An arginine stands out on the helical face of this target, a bacterial YCII-related domain-containing protein. Amid mostly small or nonpolar neighbors, it offers both a positive charge and a long flank to lie against. The binder is a nanobody, numbered sequentially along its chain and not by an antibody scheme.

Target: MYFLVLLQLLPDAPADVPAHEPFIDSLIERHLVLLGGGFGSEPVDGVIGGYLLHVTDQAQAEAIVATDPYLTSGACTATITHWDLVGIDREAIDHDFD

Starting nanobody: QVQLVESGGGLVQAGGSLRLSCAASGSIENALIVGWYRQAPGKQRELVAAINSEGNTYYADSVKGRFTLSRDNAKNTVYLQMNSLKPEDTAVYYCNVETDESYWGQGTQVTVSS

Predicted complex (target, then binder):
Amino acid sequence: MYFLVLLQLLPDAPADVPAHEPFIDSLIERHLVLLGGGFGSEPVDGVIGGYLLHVTDQAQAEAIVATDPYLTSGACTATITHWDLVGIDREAIDHDFD
Amino acid sequence: QVQLVESGGGLVQAGGSLRLSCAASGSIENALIVGWYRQAPGKQRELVAAINSEGNTYYADSVKGRFTLSRDNAKNTVYLQMNSLKPEDTAVYYCNVETDESYWGQGTQVTVSS
């Protein structure tokens, strides 16, 4: 199943937010993230970015997101929405993706 | 396959303490998430506490400051120390381990009397 996670910056977020990359890397290592990204320098309606989970069910998605350091630090809240993935263009993916 | 067996549940008076244990049949060192859920009668199962492979921890607001999750990788065991127990903590508590698959124990009953 696929779940879209959007991260919303809280008004009382701490000044120094932990690094997100080790958490995302641990999900990539386990093939649990299809894609992720941020909105650059400025939030869009408070949303700073997100990721698309590939997991067994909503309970697994919720447990993963609950341990996201952006949530555990108090910097963000999250929305988790089931996404019925209807297609993917693997040829549009950059083979040398950094 | 990983099998999970919970122990340490029981009947306790309000304000008391219990320590739940979850013994895993295999290594949990590389698990993505280990944690505890609970389900009270007529309610949905809720996440109580979890820790991920990076050491980030979650506690439900209702248990923060009272419950402590820990793990012993050498014994393949997860613990939940429950202090200052309240009647609202009465539930079946389930151990959970997330890898490429989701593993659940059979649960242990915790009953907190007033």

All structures and binding outcomes here are computed, and none has been measured.

The arginine, R30, is hydrogen-bonded to the backbone of the binder's N30. Also in CDR1, the binder's L32 and I33 cover a patch formed by the target's L27, R30, A63 and I64. CDR2 runs along the target's P22, A66, T67 and P69, while E98 in CDR3 hydrogen-bonds to the target's Q60. Each variant is compared with the baseline, the best design up to that point.

## Isoleucine at 53

Against the target, the S53I form is predicted to perform on a par with the baseline. This CDR2 position only grazes the target's S26 and R30, whether serine or isoleucine, so the added bulk seems to find little to grip. The binder's N52 loses a hydrogen bond to the target's T67 at no evident cost. Serine stays.

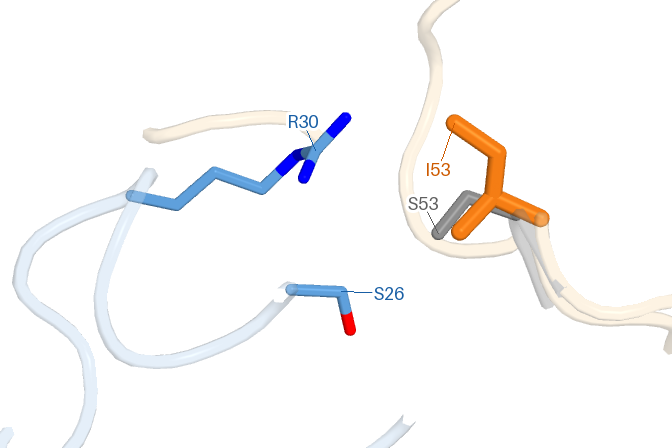
S53I beside the target's S26 and R30, with the old side chain gray, the new one orange and target residues blue. The close-ups each come from a single predicted structure, whose polar contacts are dashed; the description keeps to bonds found in a majority of the models.

## A shorter acid at 98

E98D is worth a look, because it alters a polar contact without moving predicted binding. Aspartate, one carbon shorter, rests against the target's Q60 instead of hydrogen-bonding to it. The binder's framework Y37 gains a bond to the backbone of the target's A59, which may compensate. The baseline keeps glutamate.

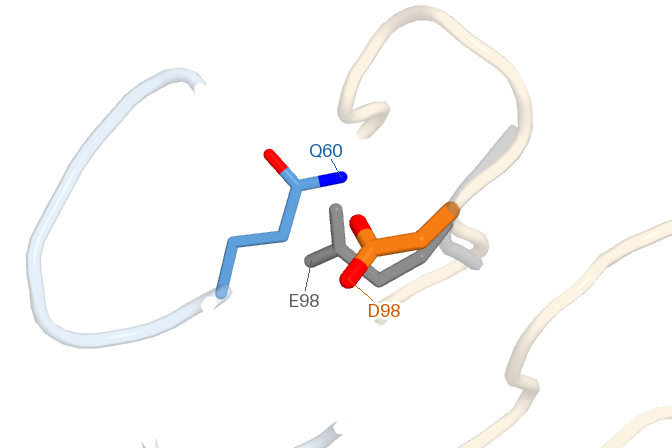
E98D with the target's Q60.

## Glutamine at 30

After N30Q, the binder is predicted to bind as before. Both residues reach the target's R30 through their backbone, a link that a longer side chain need not disturb. The mutation is not kept.

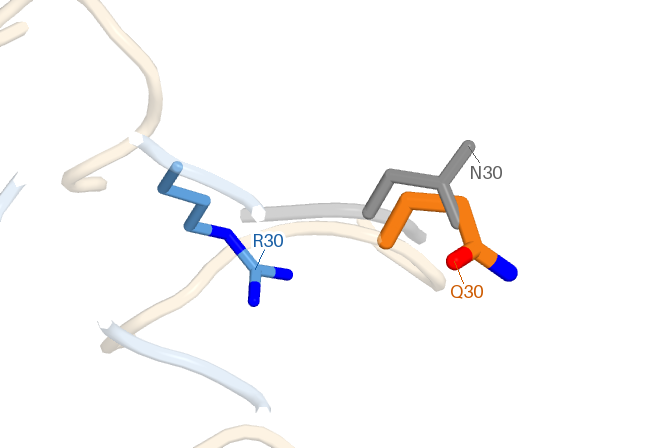
N30Q with the target's R30.

## Charge reversal at 100

D100R is expected to improve binding. The CDR3 aspartate has no lasting contact with the target, whereas arginine lies against the target's R30 and H31. Pairing like charges may seem unpromising, but arginines can stack their flat ends and meet along their carbon chains. The benefit probably comes from this added reach and surface. D100R joins the baseline.

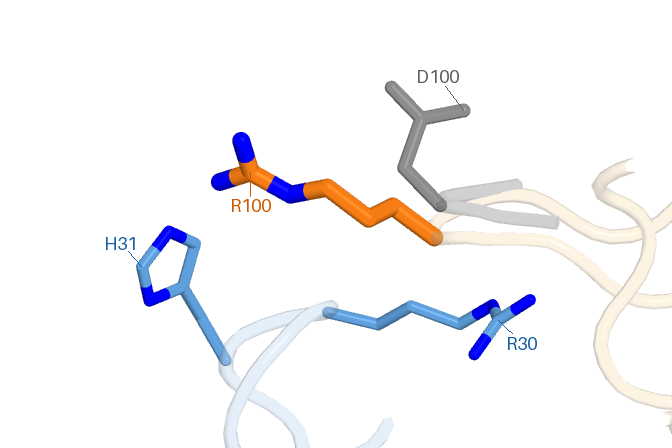
D100R with the target's R30 and H31.

## An aromatic ring at 54

Against the target, the E54F form is predicted to perform far worse than the baseline. The CDR2 glutamate rests on the target's P22, but with phenylalanine no reliable binding arrangement emerges. A broad, rigid ring may be hard to fit beside this helix, though there are no dependable contacts to confirm it. The mutation is dropped.

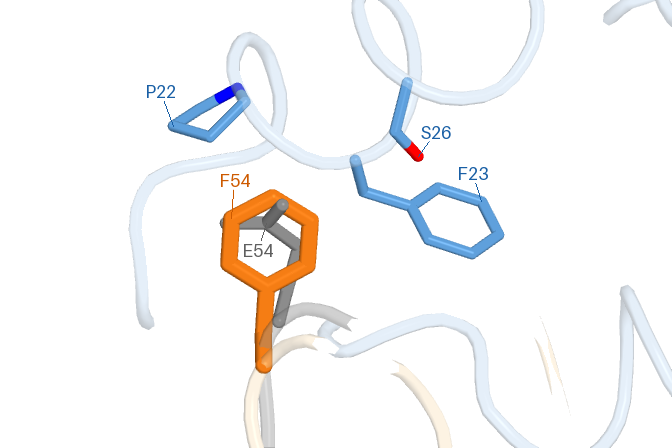
E54F near the target's P22, F23 and S26.

## Smaller residues at 54 and 58

E54G+Y58N merits a look, because it trims CDR2 yet leaves predicted binding unmoved. Glycine gives up the contact with the target's P22. Where tyrosine leans on the target's A66, asparagine hydrogen-bonds to that residue's backbone.

Elsewhere, the binder's I33 reaches the target's T67, E98 shifts its packing from Q60 to A63, and the R100 backbone bonds to Q60. Losses and gains may cancel, and neither mutation is kept.

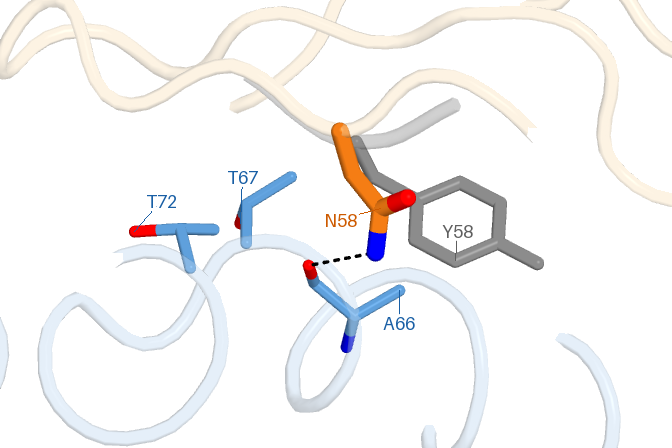
Y58N with the target's A66, T67 and T72.

## Serine at 100

After R100S, the binder is predicted to bind more loosely. Serine only brushes the target's R30, L32, T56 and Q60, replacing arginine's firmer contact with R30 and H31. This suggests that the earlier gain needs what arginine supplies, beyond simply removing an acid. R100 remains.

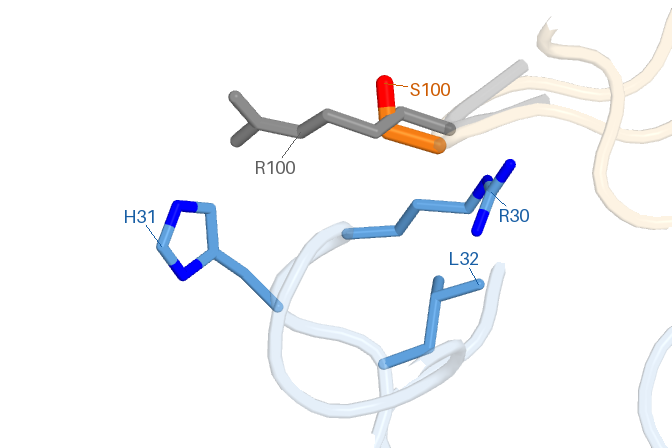
R100S with the target's R30, H31 and L32.

## Arginine at 58

Y58R is expected to weaken binding sharply. A flexible, charged chain replaces the ring that lies on the target's A66, and the variant finds no convincing placement on the target. With no new contacts to inspect, the cause is unresolved. Tyrosine stays.

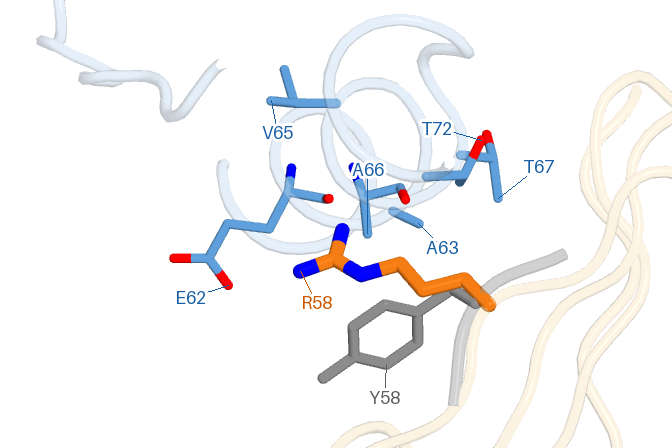
Y58R laid onto the earlier design's pose, with the target's E62, A63, V65, A66, T67 and T72.

## A longer amide at 56

Against the target, the N56Q form is predicted to perform worse than the baseline. Asparagine and glutamine both sit against the target's P69, so the contacts do not explain the loss. The compact amide may simply fit this part of CDR2 better, and it is retained.

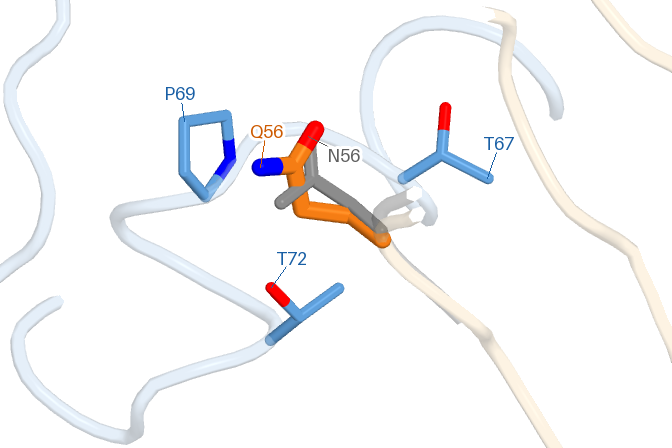
N56Q with the target's T67, P69 and T72.

## Changes at 32 and 99

L32T+T99S deserves a look, because it impairs predicted binding. The binder's leucine spans the target's L27, R30 and I64. The smaller, more polar threonine keeps I64 and meets the target's own L32, but lets go of the others. In CDR3, serine merely skims the target's Q60, losing threonine's backbone hydrogen bond.

A new contact between the binder's E54 and the target's S26 evidently does not make up the difference. Either mutation could be responsible, and both are discarded.

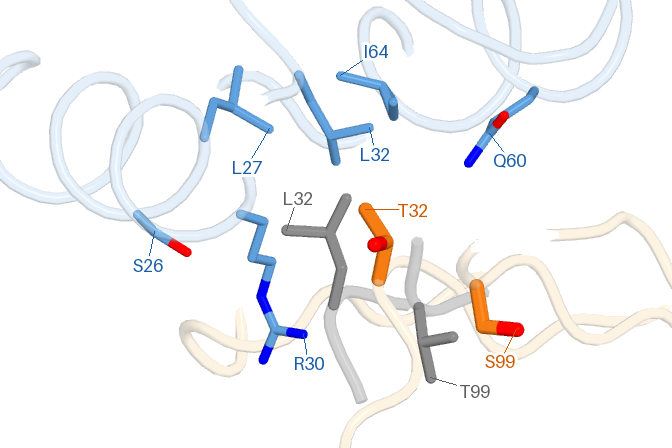
L32T+T99S with the target's S26, L27, R30, L32, Q60 and I64.

## Isoleucine at 54

After E54I, the binder is predicted to bind much as before. Isoleucine keeps the target's P22 and adds F23, suitable partners for a nonpolar chain. The binder's N56 gains hydrogen bonds to the target's T72 and T67 backbone, and the two chains' L32 residues meet, while E98 stops packing against Q60. The extra contacts bring no net advantage, so glutamate stays.

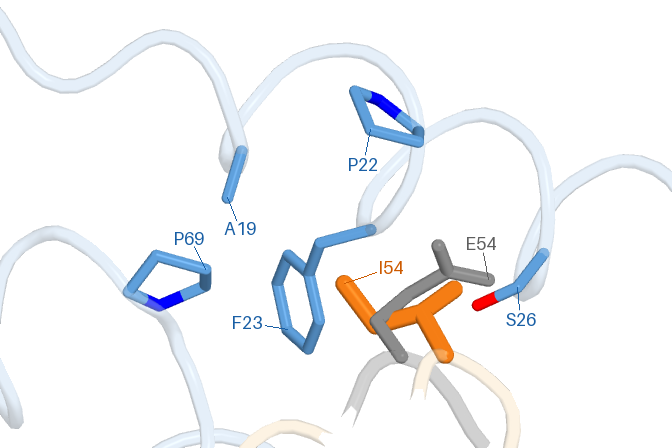
E54I with the target's A19, P22, F23, S26 and P69.

## Changes at 56 and 99

N56S+T99D is expected to weaken binding. Serine leaves the target's P69 for T72, and the binder's N52 loses a hydrogen bond to T67. Aspartate at 99 keeps the backbone bond to the target's Q60 and also settles against R30, forming a salt bridge.

That pairing looks favorable, and the N56Q result makes position 56 the likelier culprit, but the two effects are not separated here. Neither mutation is adopted.

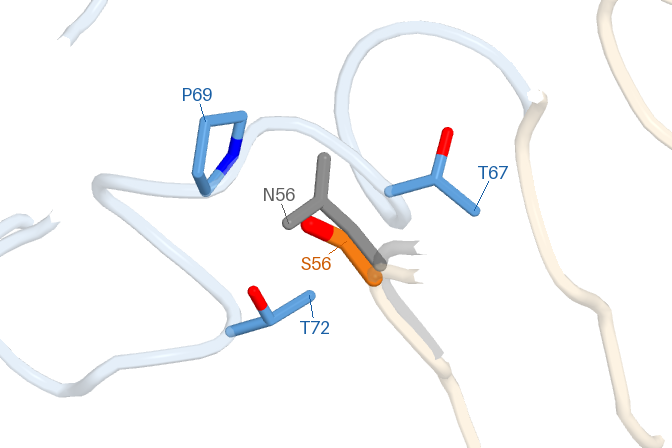
N56S with the target's T67, P69 and T72.

## Tyrosine at 30

Against the target, the N30Y form is predicted to perform about as well as the baseline. Even with a large ring attached, the backbone keeps its hydrogen bond to the target's R30. As with glutamine, the side chain appears to contribute little, and asparagine remains.

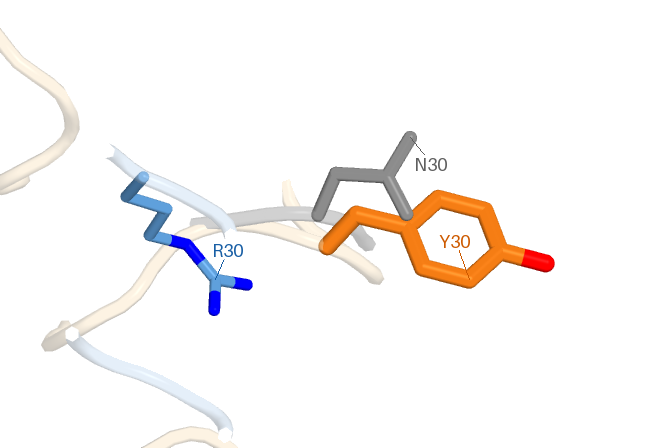
N30Y with the target's R30.

## Changes at 53 and 99

S53L+T99D is worth a look, because it improves predicted binding. Leucine, like serine, only grazes the target's S26 and R30. Aspartate again lies against R30 and forms the salt bridge, preserving the backbone bond to the target's Q60. The binder's E54 gains contact with F23 and a hydrogen bond to S26, while N52 loses one to T67.

The salt bridge is a plausible source of the gain, this time with N56 intact. Neither mutation is tested alone, however, so the credit belongs to the pair. Both join R100 in the baseline.

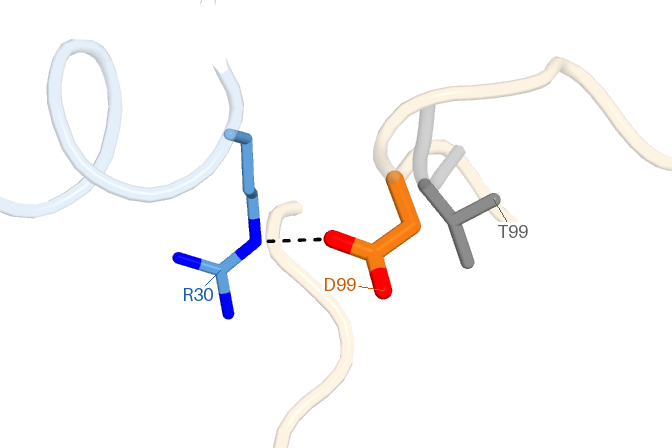
T99D with the target's R30.

## Larger residues at 32 and 57

After L32R+T57Y, the binder is predicted to bind far more loosely. Its L32 is by now nestled among the target's S26, L27, R30 and I64, whereas T57 in CDR2 hardly reaches T72. The variant has no credible bound arrangement. Forcing a charge into a largely nonpolar patch is a reasonable suspect, but the bulky tyrosine cannot be cleared. Both are dropped.

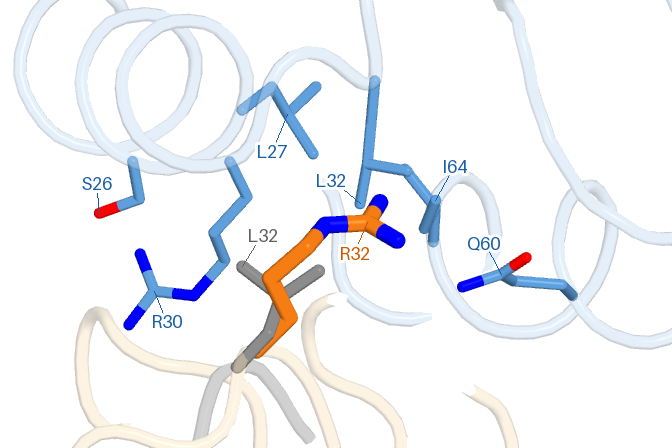
L32R laid onto the earlier design's pose, with the target's S26, L27, R30, L32, Q60 and I64.

## Arginine at 58 in a new setting

Y58R is expected to leave binding as it is. Arginine trades tyrosine's packing on the target's A66 for a hydrogen bond to its backbone. The binder's N52 regains its bond to T67, E98 shifts its packing from Q60 to A63, and the R100 backbone bonds to Q60.

The same mutation fared far worse before S53L+T99D. Perhaps a better-anchored interface can absorb it, so its effect appears to depend on context. With nothing gained, tyrosine stays.

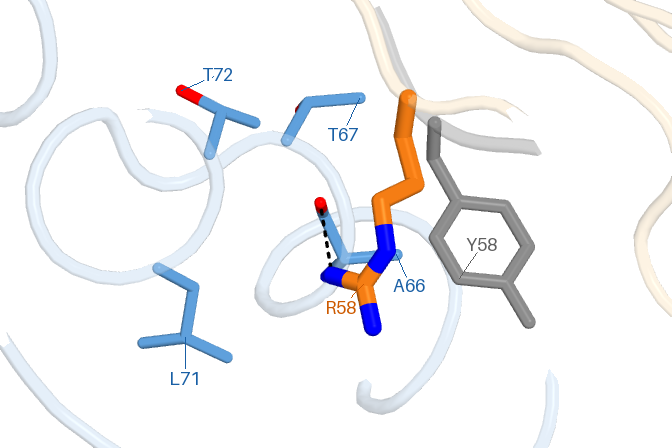
Y58R with the target's A66, T67, L71 and T72.

## Leucine at 54

Against the target, the E54L form is predicted to match the baseline. Leucine keeps the contacts with the target's P22 and F23 but cannot hydrogen-bond to S26, against which the binder's L53 now settles. The exchange appears even and is not kept. Since leucine and isoleucine are both tolerated, phenylalanine's trouble probably lies in its size or shape rather than its nonpolar character.

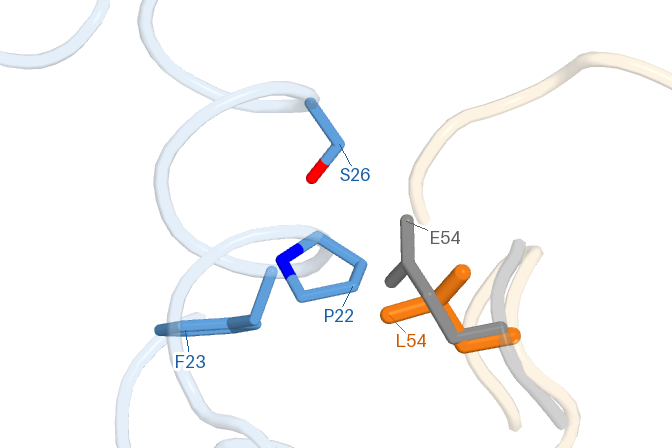
E54L with the target's P22, F23 and S26.

## What the target asks of a binder

The best design carries S53L+T99D+D100R. It is predicted to bind far better than the starting nanobody, with moderate confidence in the modelled interface.

Final nanobody: QVQLVESGGGLVQAGGSLRLSCAASGSIENALIVGWYRQAPGKQRELVAAINLEGNTYYADSVKGRFTLSRDNAKNTVYLQMNSLKPEDTAVYYCNVEDRESYWGQGTQVTVSS

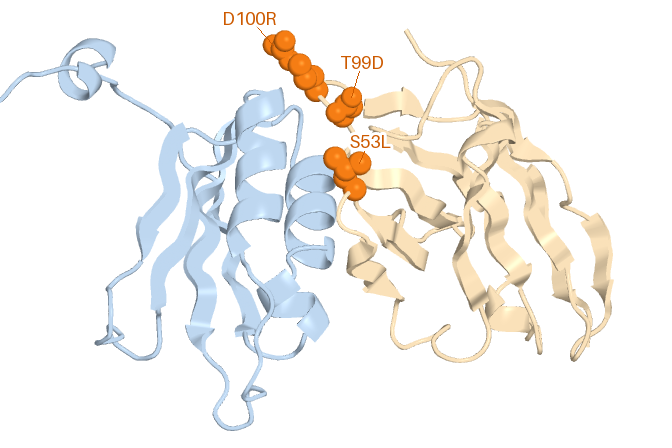
The final complex, with the target pale blue, the binder pale orange and side chains that differ from the start as orange spheres.

The predictions favor surrounding the target's R30. Binder position 100 does best with arginine, long enough to lie against R30 and H31. Aspartate at 99 supplies a salt bridge, though its benefit appears only together with L53. Position 30 contributes through its backbone and accepts varied side chains.

Around this center, the favored design keeps nonpolar L32 and I33 on the patch around the target's I64, and the compact amide of N56 against P69. N52 hydrogen-bonds to the target's T67 backbone, Y58 covers A66, and position 98 meets Q60 with either acid. Position 54 accepts glutamate or a branched aliphatic chain.

The predictions argue against phenylalanine at 54, serine at 100 and glutamine at 56. Serine at 56 and polar or charged replacements for the binder's L32 are also suspect, although seen only in paired mutations. Arginine at 58 is neutral at best and costly in one setting.